The starting design is a 65-residue minibinder modelled against a bacterial SprT family zinc-dependent metalloprotease. Its fourth strand pairs with a target strand through backbone hydrogen bonds, while its first helix and third strand add side-chain contacts.

Target: MKLVNVPISLQQAIMNTLQQKLQQANLYLNRDFPEPTINYRQRGTTAGSAYIKNWEIRLNPVLLIENQQTFIDEVVPHELAHLLVYRYFGKVPPHGKQWRWMMEKVLNVPGHEHTL

Starting design: MERRIEVRYRSEEDFERKLLEVIEWLKRNNVKGWVLIVFEDPNGEKKRAFARKFPSGSFSVLLED

The structures here are computed, and every effect on binding is a prediction drawn from them, with nothing measured. Each round makes a substitution in the parent, the best design so far.

Round 1 makes Pro55Ala in a binder loop, where the proline rests against target Thr115. The substitution leaves predicted affinity about as is, and the parent stays. Alanine only grazes target Glu113, His114 and Leu116, while binder Arg52 gains a salt bridge to Glu113. The proline's contact seems dispensable.

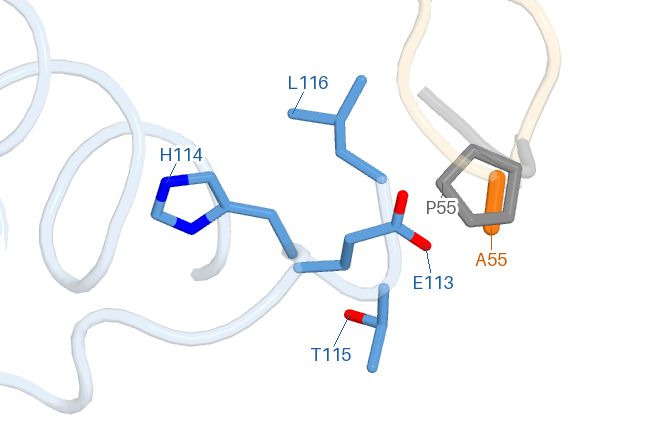
Pro55Ala, with the old side chain in gray, the new one in orange, and target Glu113, His114, Thr115 and Leu116 in blue. These views use one predicted model apiece and draw its polar contacts as dashes; only those that persist from model to model count as bonds in the text.

Round 2 tries Leu62Ile on the fourth strand, where leucine nestles among target Ala50, Ile52, His82 and Pro94. For this variant, predicted binding is far lower. No reliable placement emerges, so there are no new contacts to read. Isoleucine branches closer to the backbone, which may be the wrong shape for this pocket.

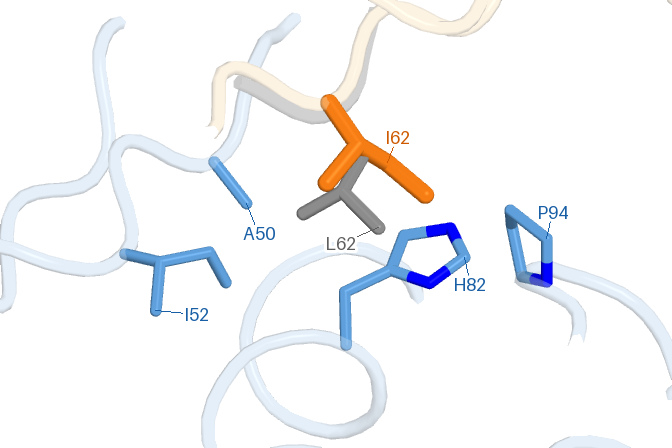
Leu62Ile among target Ala50, Ile52, His82 and Pro94.

Round 3, Glu64Lys, replaces a fourth-strand glutamate lying against target Ile52 and Lys91. The computed verdict is a probable large impairment. The binder's position becomes uncertain, perhaps because reversing the charge sets one lysine against another.

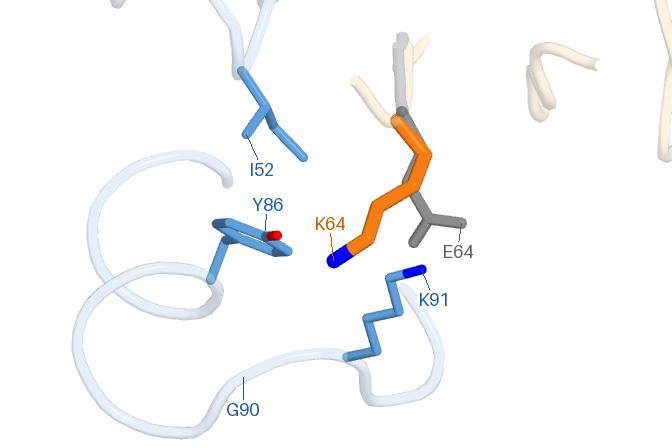
Glu64Lys laid onto the parent's pose, near target Ile52, Tyr86, Gly90 and Lys91.

Round 4 brings Phe50Met to the third strand, where the phenyl ring meets target Pro94. It seems from the prediction that this variant binds less strongly than the parent. Methionine still reaches Pro94, but a flexible chain probably covers the proline less well than a flat aromatic face.

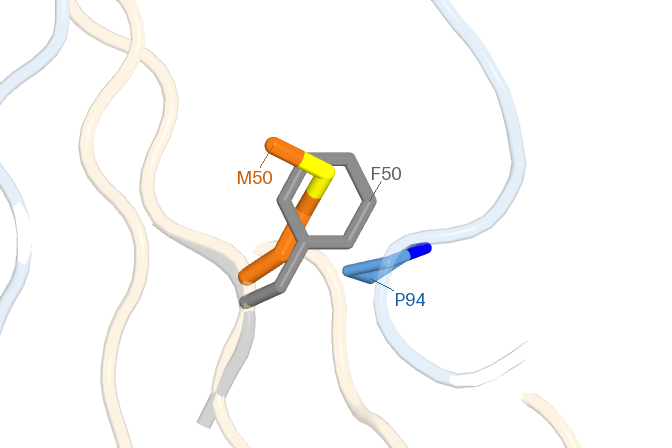
Phe50Met beside target Pro94.

Round 5 makes Asp65Leu at the binder's C-terminus, where aspartate touches target Lys53 and hydrogen bonds to its backbone. The substitution sharply weakens predicted affinity. The modelled complex is unreliable, but leucine's side chain cannot hydrogen bond, and losing a negative charge beside a lysine may add to the cost.

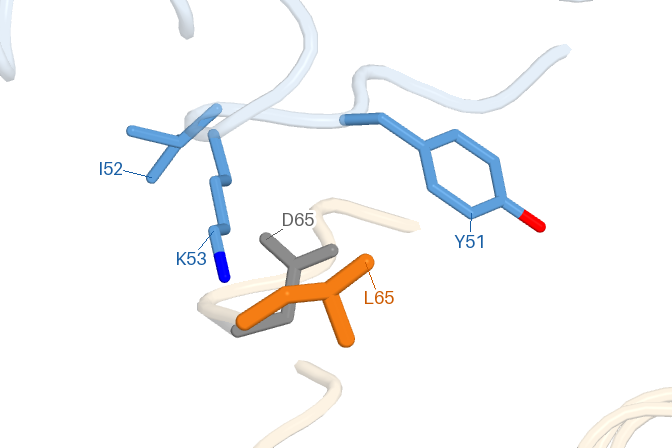
Asp65Leu with target Tyr51, Ile52 and Lys53.

Round 6 tries Glu16Pro in the first helix, replacing a glutamate that forms a salt bridge with target Arg58. For Glu16Pro, computed binding is much lower, with no dependable bound arrangement. Proline both removes the charge and tends to disrupt helices, and either could be responsible.

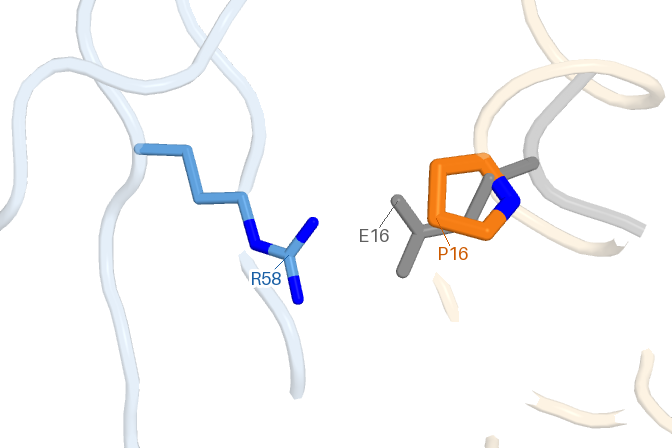
Glu16Pro near target Arg58.

Round 7, Phe50Arg, returns to the binder ring that covers target Pro94. The prediction is a probable severe impairment. The binder can no longer be placed with confidence. A long, charged side chain is presumably a poor partner for proline's nonpolar ring.

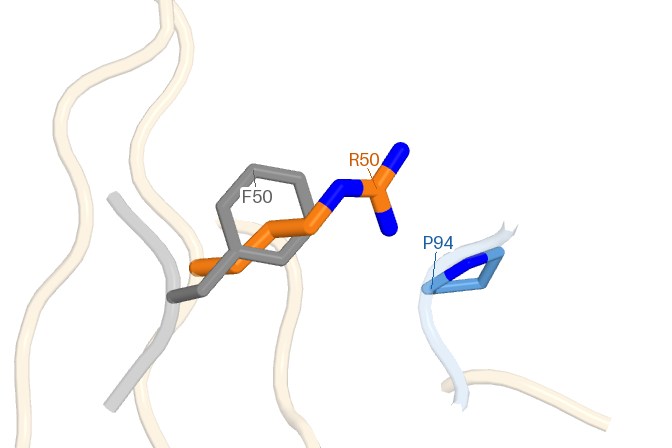
Phe50Arg beside target Pro94.

Round 8 makes Ser56Val in a binder loop, where serine contacts target Leu116 and hydrogen bonds to its backbone. This variant is predicted to bind far less strongly than the parent, and its placement is uncertain. Valine has no hydroxyl to offer, and its branched shape may also strain the loop.

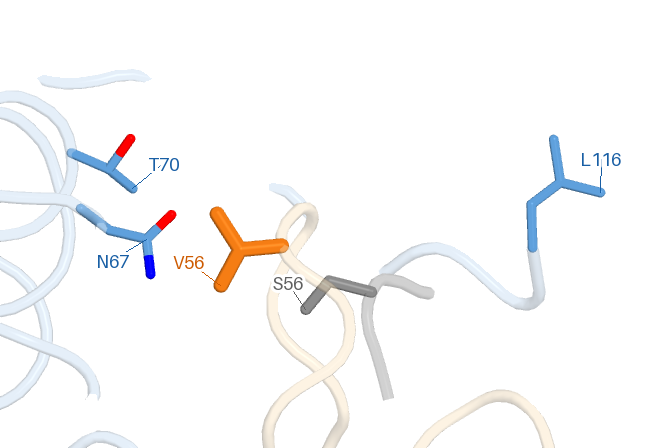
Ser56Val with target Asn67, Thr70 and Leu116.

Round 9 tries Leu63Ile on the fourth strand. The leucine leans on target Tyr51, and its backbone pairs with target Ala50 and Ile52. The substitution greatly improves predicted affinity, and this variant becomes the parent.

Isoleucine keeps the same contacts, while binder Glu16 gains a salt bridge to target Arg41. The local contacts do not explain so large a gain. One possibility is that isoleucine, a beta-branched residue that favors strands, steadies the pairing. The same swap fared badly at neighboring position 62, but adjacent side chains on a strand point in opposite directions and meet different surroundings.

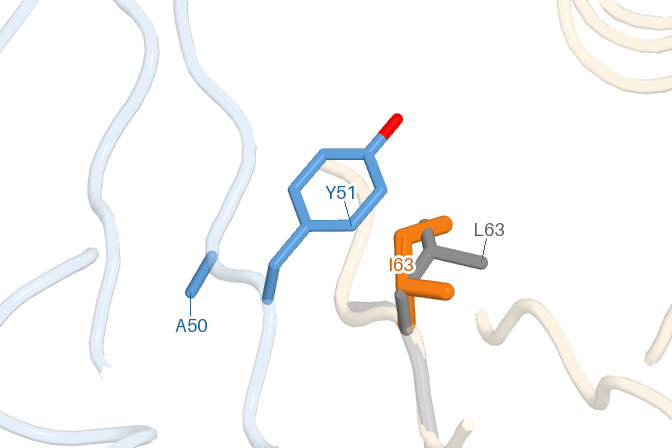
Leu63Ile alongside target Ala50 and Tyr51.

Round 10, Ser60Gln, changes a fourth-strand serine that hydrogen bonds to target His78 and Glu79. These belong, with His82, to the HExxH motif typical of zinc protease active sites. For Ser60Gln, predicted binding is lower than the new parent's. Glutamine touches His78 and Glu79 but hydrogen bonds only to the latter, while binder Trp34 gains contact and a hydrogen bond with target His95. The longer side chain may crowd the site.

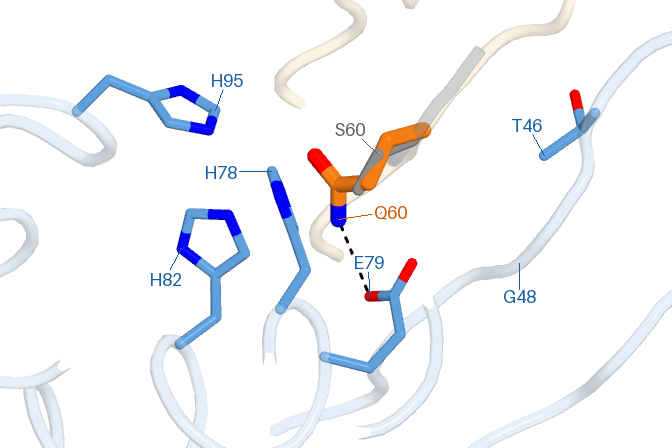
Ser60Gln with target Thr46, Gly48, His78, Glu79, His82 and His95.

Round 11 makes Asp65Glu, lengthening the terminal residue that hydrogen bonds to the backbone of target Lys53. The computed result is a probable wash, so aspartate stays. Glutamate keeps touching Lys53 and trades that hydrogen bond for a salt bridge. Set beside the leucine result, this suggests that an acidic group matters more than its exact reach.

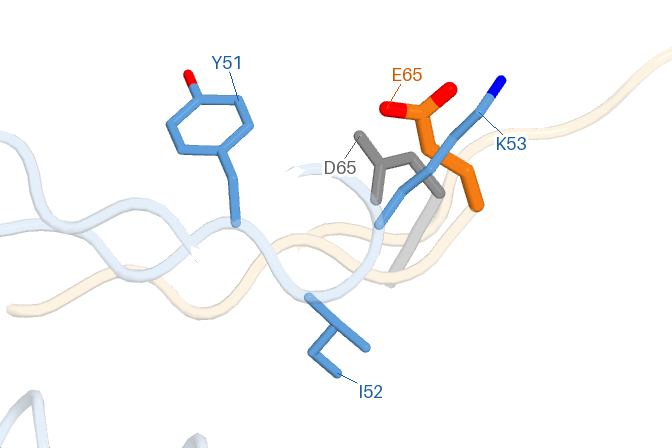
Asp65Glu with target Tyr51, Ile52 and Lys53.

Round 12 tries Phe50Tyr, adding a hydroxyl to the binder ring against target Pro94. It seems that the modelled variant binds about as strongly as the parent, which is retained. Tyrosine holds the Pro94 contact, and binder Trp34 now touches target His95. Of the residues tried at position 50, the aromatic ones fare best, pointing to the ring as the useful feature.

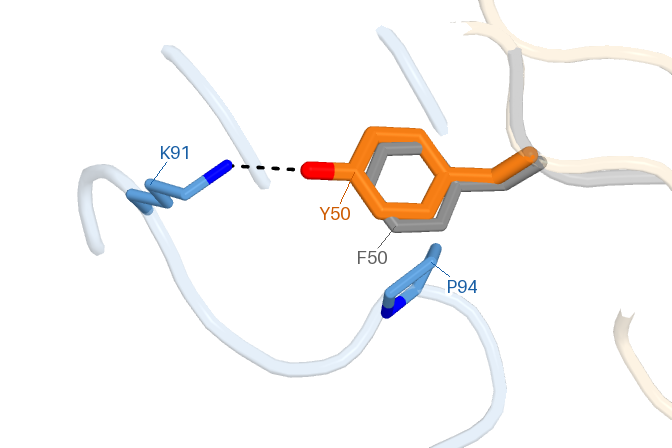
Phe50Tyr near target Lys91 and Pro94.

Round 13 brings Leu20Asn to the first helix, where leucine lies against target Arg43. The substitution weakens predicted affinity. Asparagine only brushes target Gln42 and Arg43. Arginine has a nonpolar stretch below its charged tip, and the shorter, polar replacement probably covers it less well.

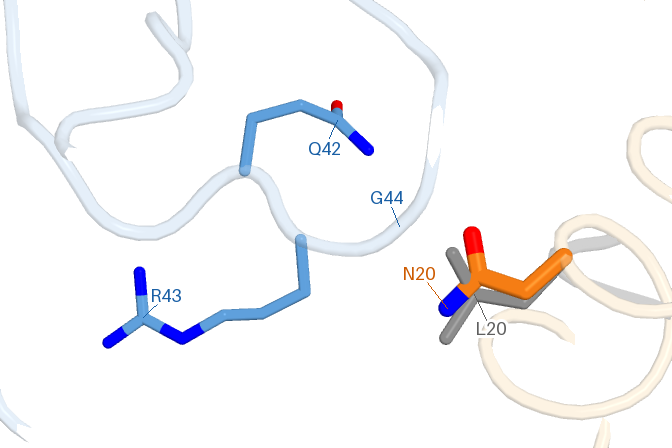
Leu20Asn near target Gln42, Arg43 and Gly44.

Round 14, Ile37Val, trims a second-strand residue that makes no lasting contact with the target. For Ile37Val, predicted binding is steady, and the parent is unchanged. Valine also stays clear of the target, and the fold apparently tolerates having one less carbon here.

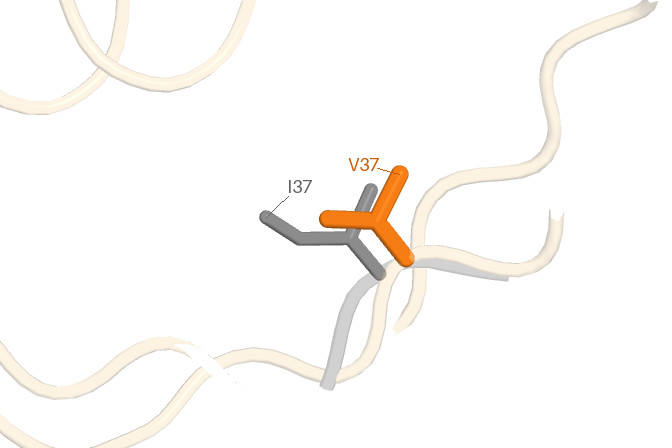
Ile37Val, with no target residue close enough to draw.

Round 15 makes Pro55Gly at the loop proline, which in the current parent only skims target His114. The prediction is a probable wash, and proline stays. Glycine lightly touches target His114 and Leu116. As with alanine, little seems to depend on this side chain.

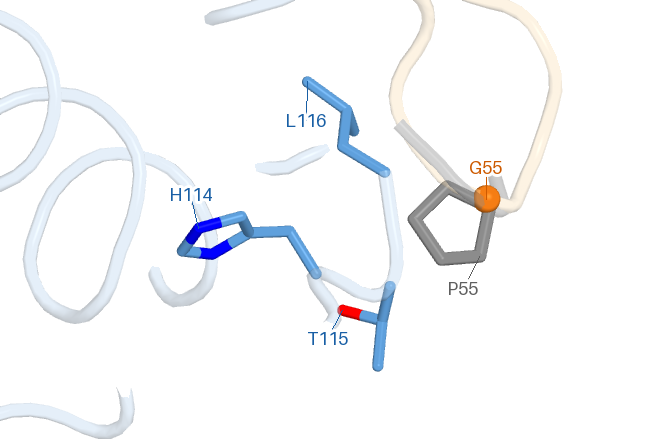
Pro55Gly near target His114, Thr115 and Leu116.

Round 16 tries Ile23Val, at a binder residue in glancing contact with target Thr45 and Thr46. This variant is expected to bind about as strongly as the parent and is not carried forward. Valine makes the same faint contacts, so the extra carbon was probably contributing little.

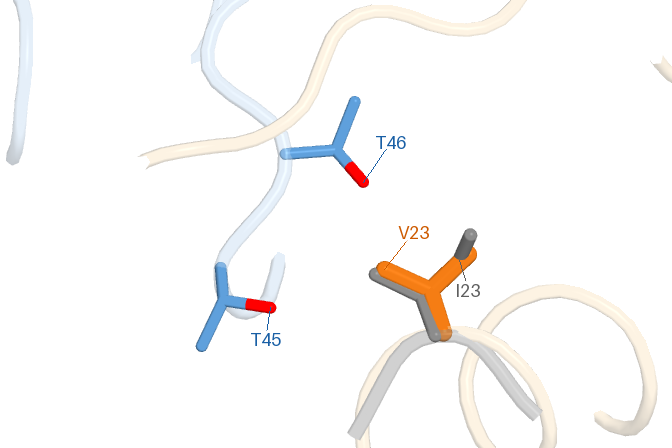
Ile23Val near target Thr45 and Thr46.

Round 17 makes Val61Tyr on the fourth strand. Valine sits against target Thr46, with backbone hydrogen bonds to target Gly48 and Ala50. The substitution greatly weakens predicted affinity and yields no trustworthy complex. A tyrosine ring may simply be too large to let the two backbones meet.

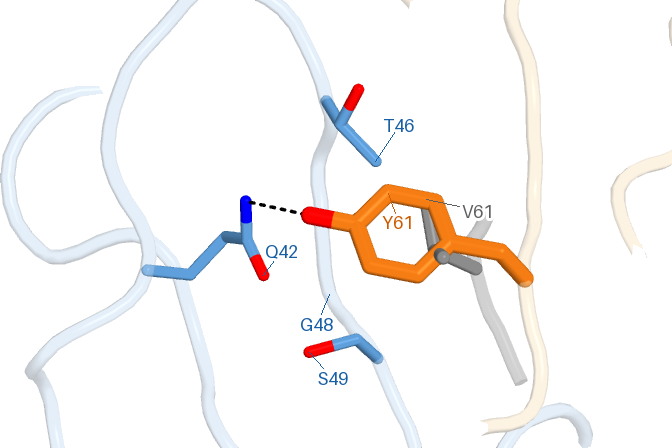
Val61Tyr with target Gln42, Thr46, Gly48 and Ser49.

Round 18, Ser60Asn, revisits the binder serine that hydrogen bonds to target His78 and Glu79. For Ser60Asn, computed binding is lower. Yet asparagine keeps both bonds and adds others to target His82 and the backbone of Gly48. Binder Ser58 also bonds to the backbone of target Leu116, and binder Phe59 gains contact with target Thr45.

These contacts do not explain the decline. Since glutamine also fell short, the site may prefer a small residue, and added hydrogen bonds need not repay the cost of burying an amide.

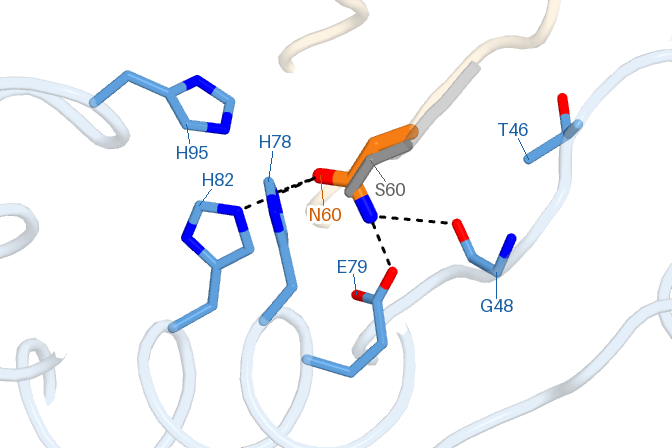
Ser60Asn with target Thr46, Gly48, His78, Glu79, His82 and His95.

Round 19 tries Trp34Glu on the second strand, where the parent's tryptophan has no consistent target contact. The prediction is a probable improvement, and the variant becomes the parent. Glutamate settles against target Pro94, while the salt bridge from binder Glu16 to target Arg41 disappears. The new contact or the removal of a bulky ring may help, though this round cannot separate the two.

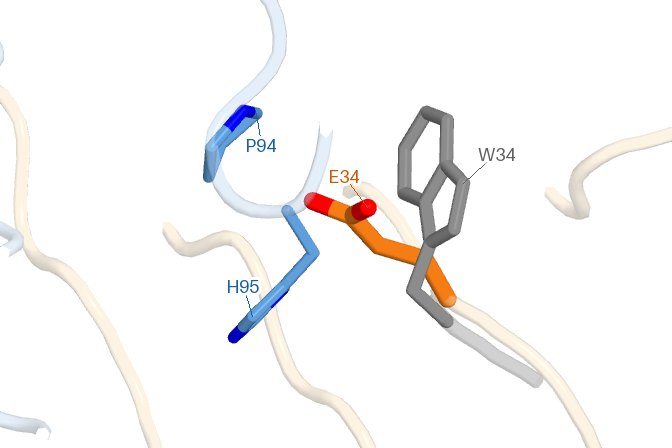
Trp34Glu near target Pro94 and His95.

The best design overall is Trp34Glu+Leu63Ile. Its interface is modelled with confidence, and it is predicted to bind far better than the starting design.

Final design: MERRIEVRYRSEEDFERKLLEVIEWLKRNNVKGEVLIVFEDPNGEKKRAFARKFPSGSFSVLIED

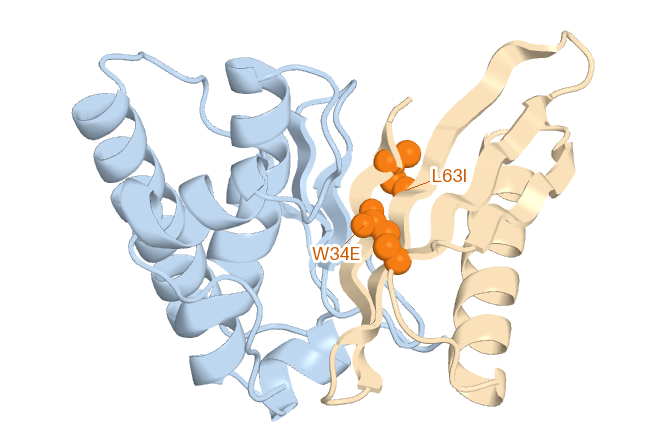
The final complex, with the target in pale blue, the binder in pale orange, and binder Glu34 and Ile63 as orange spheres.

Against this target, the predictions favor a binder strand, here residues 59 to 64, that pairs with the target backbone from Thr45 to Ile52. Along it, they prefer a small serine at 60 facing target His78 and Glu79, a compact valine at 61, leucine at 62 in the pocket by target His82, and isoleucine at 63 against target Tyr51. Acidic residues suit binder positions 64 and 65, beside target Lys91 and Lys53.

Around that strand, they favor an aromatic ring at binder position 50 and glutamate at 34, both on target Pro94. They also favor keeping the binder's Glu16, Leu20 and Ser56, which meet the target's Arg58, Arg43 and Leu116, respectively. Binder positions 23, 37 and 55 tolerate the smaller residues tried.

The substitutions to avoid, by these predictions, are added bulk at 60 or 61, beta branching at 56 or 62, a nonaromatic residue at 50, proline at 16, a short polar residue at 20, a positive charge at 64 and a hydrophobic residue at 65.